# Substitutions in a minibinder against a helicase C-terminal domain-containing protein

The target was a helicase C-terminal domain-containing protein from Actinomycetota.

Target sequence: MQHRFLLVHEMDRAKVVATIAAASHRTLVFSRTKHGADRLVKSVNDLGVSAGAIHGDLRQKSRERALEDFSSGELKVLVATDVAARGIHVDDVDMVIHYQPAADHKAYLHRSGRTARAGNTGCAVTLSLWNEELEVKRLQKRLGLDQPVVEMFSNDERLQDLTGWDPTE

Starting minibinder: MPEYSEEAIYRHRAKLREAVYLALRSRFGPGFNFQNKVSSREFSEIVERLLREGKGGFTREEIERAIEAQIRANQ

The predicted pose of the binder on its target:
Amino acid sequence: MQHRFLLVHEMDRAKVVATIAAASHRTLVFSRTKHGADRLVKSVNDLGVSAGAIHGDLRQKSRERALEDFSSGELKVLVATDVAARGIHVDDVDMVIHYQPAADHKAYLHRSGRTARAGNTGCAVTLSLWNEELEVKRLQKRLGLDQPVVEMFSNDERLQDLTGWDPTE
Amino acid sequence: MPEYSEEAIYRHRAKLREAVYLALRSRFGPGFNFQNKVSSREFSEIVERLLREGKGGFTREEIERAIEAQIRANQ
Repeated sequence: MQHRFLLVHEMDRAKVVATIAAASHRTLVFSRTKHGADRLVKSVNDLGVSAGAIHGDLRQKSRERALEDFSSGELKVLVATDVAARGIHVDDVDMVIHYQPAADHKAYLHRSGRTARAGNTGCAVTLSLWNEELEVKRLQKRLGLDQPVVEMFSNDERLQDLTGWDPTE
Repeated sequence: MPEYSEEAIYRHRAKLREAVYLALRSRFGPGFNFQNKVSSREFSEIVERLLREGKGGFTREEIERAIEAQIRANQ
């Protein structure tokens, strides 16, 4: 499993998600909040990438439909809260995005473990706002990682293949 | 130099990034993309603006590095 950590501007964050997801097959995105998940889904759909949400404020039928559509490929992006993700079987995605940094290293591993299955490498990407960089460096230390948190805007060509470049360069 | 906490160091970096972002956006418009086309004159003008507006809170060196990083991130 490859790990990437990106520094992004708040106003550009949803566009970064959409750009990454458009270059991937199936993308699972973790949002800290239900409201944040709904806003992100709307933004990603407005950018032309199919997305749906799963969290506790949604009706059961809506959650079931989003899972079905994600499994079938009708949705390229599924956005979930940590709590909602524990109750669903979503595995073998090629991209996991942490829309905000995971609260601790256990949450990071639980989120990221949805990719890199069946011999696929997989990629877990953490999006950090500029004022969250220290939180991310502390999280990396707990994970035994030491990578740059790479400054990134949504028009950067490196978003087309996150595993195709060395973050230490 | 006084000793800085980790929080103070990272807050300073975030403030610098935001100041650079706003200066570049003001000059080149929202959603700017300047793929290494910022002239030496434009670069110097932005550096001088940020030195003046930062009121001694940023060094020339850190401003220059931050501008270069954001230009690179927009390639």

All structures and changes in binding were computed, not measured.

## Round 1: Y10S/A14R

Versus the starting template, the Y10S/A14R variant was predicted to be a far weaker binder. In binder helix 1, Y10 had rested against target E133, L134 and K137, and A14 against target W130. The variant could not be placed reliably. Serine probably gave up the ring's packing, while arginine may have crowded W130.

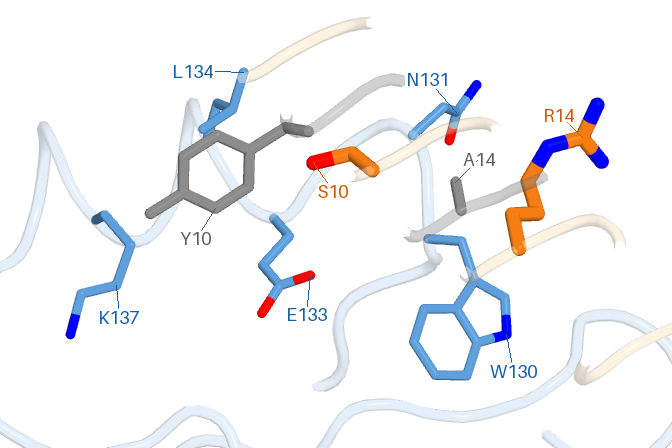
Y10S/A14R, with old side chains in gray, new ones in orange and target residues, including W130, E133, L134 and K137, in blue. Dashes in these pictures mark polar contacts in a single prediction; the discussion ignores those that don't recur across predictions.

## Round 2: E7H/A69V/R72F

For E7H/A69V/R72F, the predicted consequence for complex formation was a loss. Binder E7 had touched target L134 and formed a salt bridge with target R138, which histidine could not reproduce. In helix 4, A69 and R72 had only grazed target E151 and D156, respectively. The missing charge was a plausible cause, although the variant's placement was uncertain.

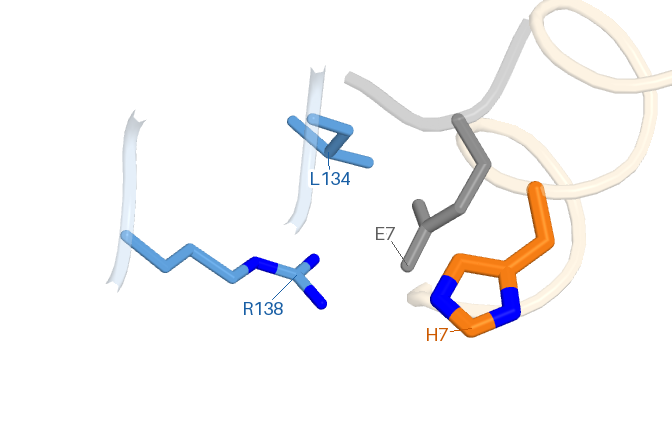
E7H beside target L134 and R138.

## Round 3: R17Y/E18D

The prediction for R17Y/E18D was a large loss in affinity. Binder R17 had paired with target E133 and E151, binder E18 had hydrogen-bonded to target H9, and both had lain against target W130. No dependable complex emerged, but tyrosine lacked the charge to complement those acids, and aspartate may have fallen short of H9.

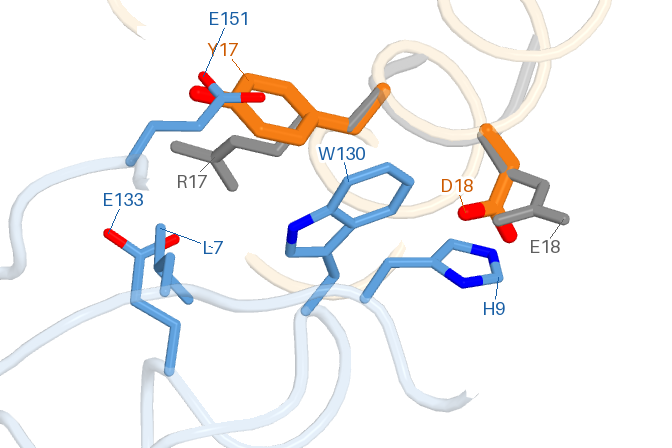
R17Y/E18D superimposed on the template's pose, near target H9, W130, E133 and E151.

## Round 4: Y10R/Y21M/F32N

Modelled with the target, Y10R/Y21M/F32N seemed a much weaker binder, with no settled position. Besides Y10, it removed the ring of binder Y21, which had met target H9, W130 and F153. Binder loop residue F32 had made no lasting contact, so lost aromatic packing along helix 1 was the likelier explanation.

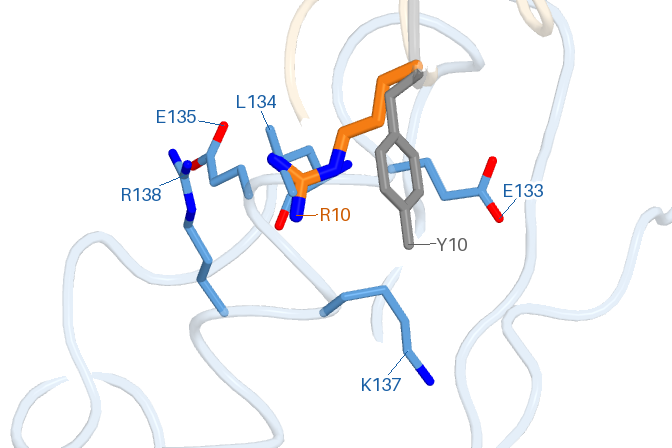
Y10R superimposed on the template's pose, near target E133, L134 and K137.

## Round 5: E6R/Y10F/R13Q

Relative to the template, E6R/Y10F/R13Q was expected to bind far more weakly. Salt bridges had joined binder E6 to target R138 and binder R13 to target E133. The new geometry was unresolved, but reversing one charge and removing the other probably broke both. Any cost of losing the Y10 hydroxyl could not be separated.

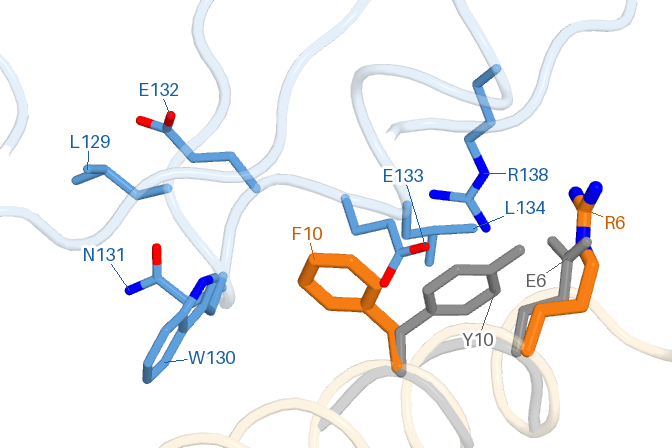
E6R/Y10F superimposed on the template's pose, near target W130, E133, L134 and R138.

## Round 6: I63L/A73L

The computed effect of I63L/A73L on complex formation was a gain, and this variant became the template. In helix 4, A73 had touched target E151 and F153, whereas neither new leucine engaged the target consistently. Elsewhere, binder F34 reached target H9 and D12, while binder Y21 and N74 lost contact with F153. These exchanges did not clearly explain the improvement.

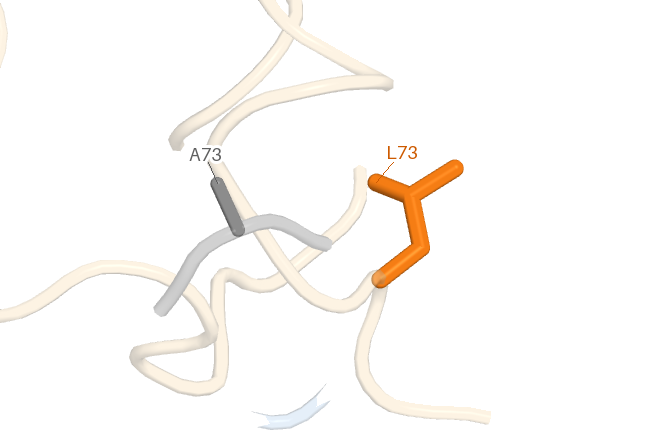
A73L with the old binder superimposed on the new pose, and no target residue near enough to draw.

## Round 7: E6Q/A14G/Q70Y

For E6Q/A14G/Q70Y, modelling pointed to a large drop in affinity and gave no trustworthy arrangement. Glutamine removed a charge facing target R138, and glycine removed the methyl group against target W130, perhaps also loosening helix 1. In helix 4, tyrosine may have been too bulky where Q70 had met target F153.

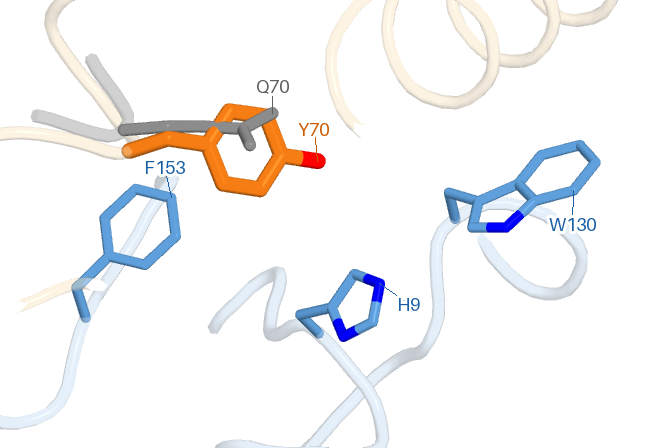
Q70Y beside target H9, W130 and F153.

## Round 8: E7D/F32L/R60E

In the modelled complex, E7D/F32L/R60E appeared a far stronger binder, and it became the template. Binder D7 kept the salt bridge to target R138 but no longer touched L134, and E60 in helix 4, like R60, had no stable target partner. Unlike F32, the loop's L32 settled against target H9, M11 and D12.

The binder also shifted. Its Q35 gained a hydrogen bond to target D12 and contact with F153, and its R17 added packing against target E151. Binder F34 left target H9 and D12, and binder Q70 left F153. Leucine may have fitted this patch better, although no substitution was tested alone.

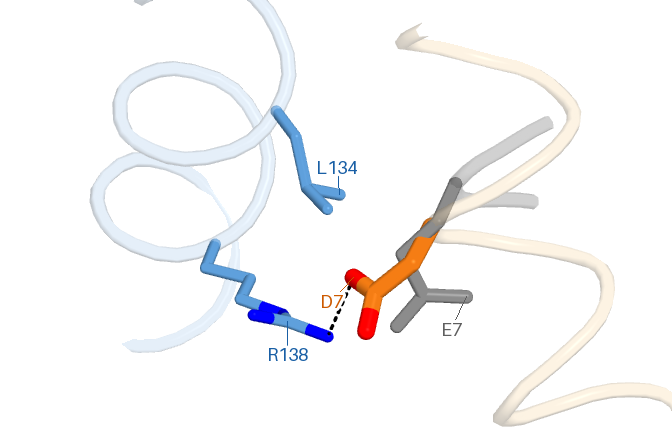
E7D beside target L134 and R138.

## Round 9: R17E/Y21F

Against the template, R17E/Y21F was predicted to be much the weaker binder, and its position was indeterminate. Glutamate put a negative charge where binder R17 had bridged target E133 and E151, making repulsion likely. Phenylalanine preserved the ring that had met target H9 and W130, but the missing hydroxyl could also have mattered.

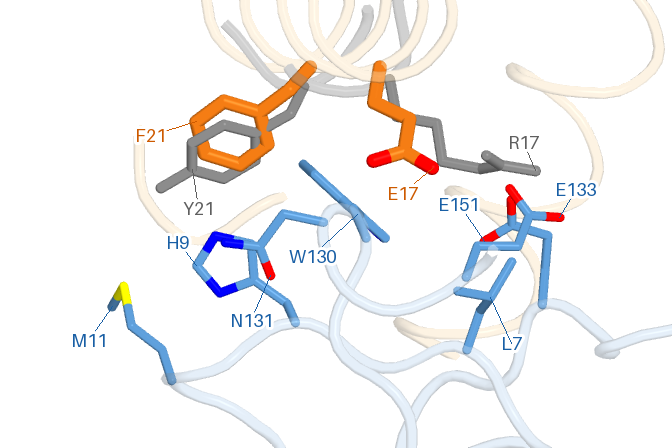
R17E/Y21F superimposed on the template's pose, near target H9, W130, E133 and E151.

## Round 10: D7E/Y21G/F43M

The predicted result of D7E/Y21G/F43M was a large loss in complex formation, with no reliable binding mode. D7E restored a residue already seen to pair with target R138. The likelier causes were removal of the binder rings at Y21, against target H9 and W130, and at F43 in helix 3, against target W130, E151 and F153.

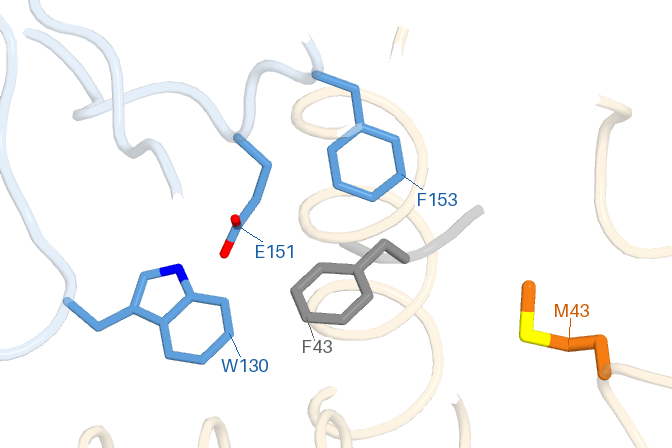
F43M superimposed on the template's pose, near target W130, E151 and F153.

## Round 11: E6D/L32V

With E6D/L32V, predicted affinity fell sharply. Both substitutions shortened a side chain while preserving its character. Binder E6 had reached target L134 and R138, and binder L32 had reached target H9, M11 and D12. The new contacts could not be established, but length plausibly mattered at one or both sites.

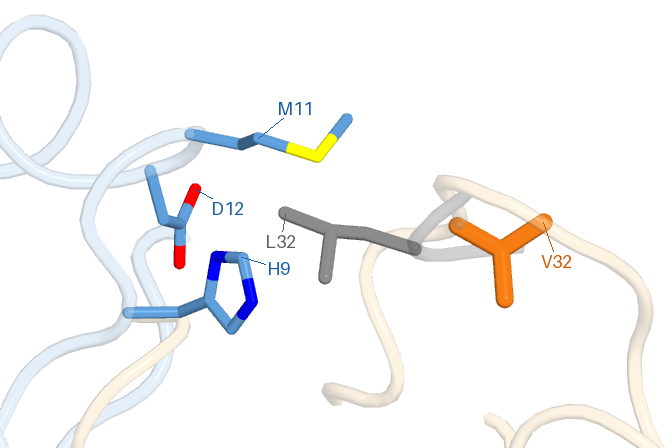
L32V superimposed on the template's pose, near target H9, M11 and D12.

## Round 12: R13I/Q35R/F43W

Modelled alongside the target, R13I/Q35R/F43W seemed to bind far more weakly and found no convincing placement. Isoleucine could not keep the salt bridge to target E133. In helix 2, Q35 had hydrogen-bonded to target D12 and, through a backbone interaction, to N155. Arginine may have disrupted that geometry, and tryptophan may have overfilled the space by target W130 and F153.

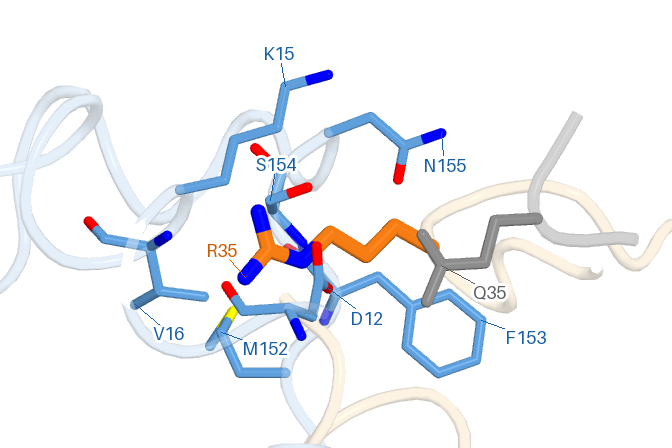
Q35R superimposed on the template's pose, near target D12, F153 and N155.

## Round 13: E18M/G56Q

Compared with the template, E18M/G56Q was predicted to be the stronger binder, and it was carried forward. By this stage binder E18 no longer bonded to target H9 and only brushed W130, whereas M18 packed against that indole ring. Binder loop position 56 had no persistent target contact before or after. A flexible, nonpolar side chain probably suited W130 better, although G56Q may have contributed.

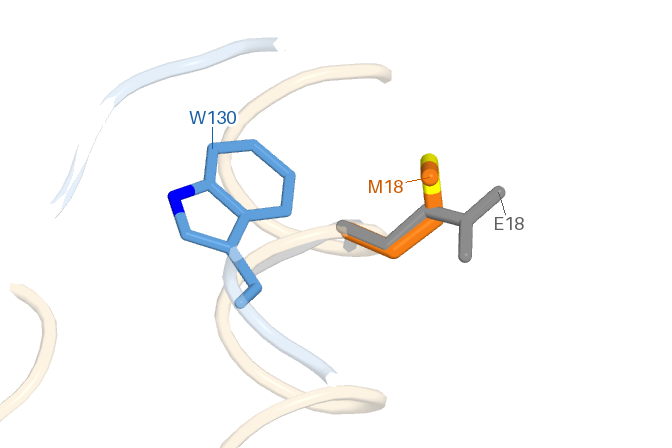
E18M beside target W130.

## Round 14: Y10G/L32H/S40R

For Y10G/L32H/S40R, the computed consequence was a large loss in binding, with no well-defined complex. In helix 3, S40 had nestled against target M152 and F153, hydrogen-bonding to the F153 backbone and to D156. Arginine was probably too large there. Glycine also deleted the binder's Y10 ring, and histidine added polarity beside target M11.

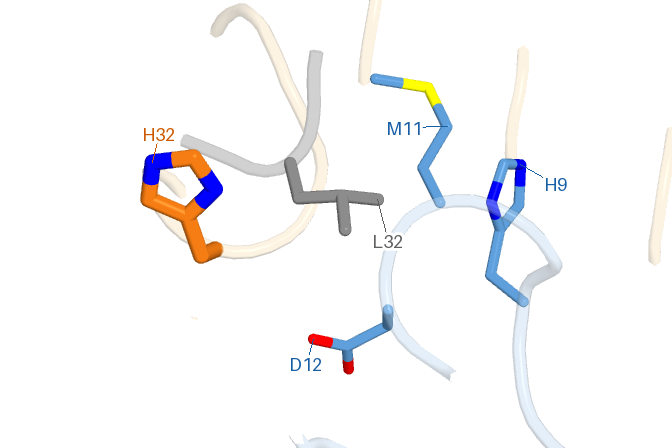
L32H superimposed on the template's pose, near target H9, M11 and D12.

## Round 15: Y10I/S40D

Modelling of Y10I/S40D suggested a large fall in affinity and left the binder's position uncertain. Isoleucine may not have covered target E133, L134 and K137 as tyrosine had. Aspartate, replacing a serine bonded to target D156, probably brought like charges together.

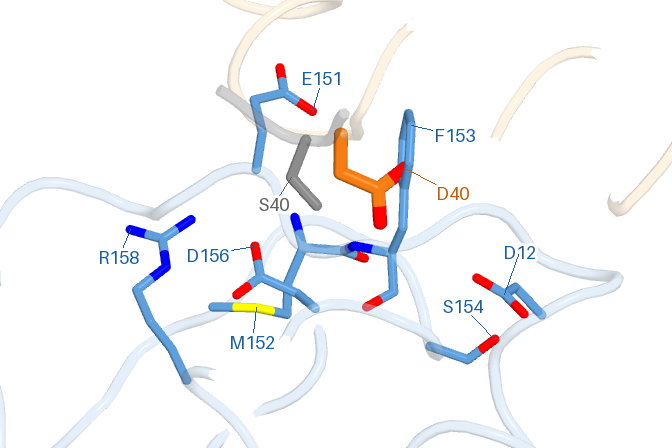
S40D superimposed on the template's pose, near target M152, F153 and D156.

## The final design and the target's preferences

The best design came from round 13. It carried E7D/E18M/F32L/G56Q/R60E/I63L/A73L and was predicted to bind far better than the start, through a confidently modelled interface.

Final sequence: MPEYSEDAIYRHRAKLRMAVYLALRSRFGPGLNFQNKVSSREFSEIVERLLREGKQGFTEEELERAIEAQIRLNQ

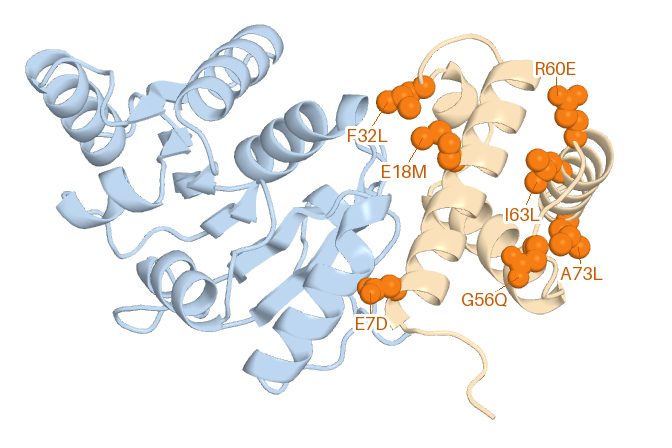
The final complex, with the target pale blue, the binder pale orange and side chains that differ from the start as orange spheres.

The predictions favored complementary charges along binder helix 1: acids at positions 6 and 7 facing target R138, and arginines at 13 and 17 facing target E133, with R17 also reaching E151. They favored tyrosine at binder position 10 against target L134, and surrounded target W130 with the binder's small A14, nonpolar M18 and aromatic Y21 and F43. Also preferred were leucine at 32 beside target M11, and neutral hydrogen-bonding residues at 35 and 40 facing target D12 and D156.

Because substitutions always came in groups, each preference remained an inference. On that basis, the changes to avoid were neutralizing or reversing the paired charges, removing the rings at 10, 21 or 43, shortening E6 or L32, and adding bulk or charge at 14, 35 or 40.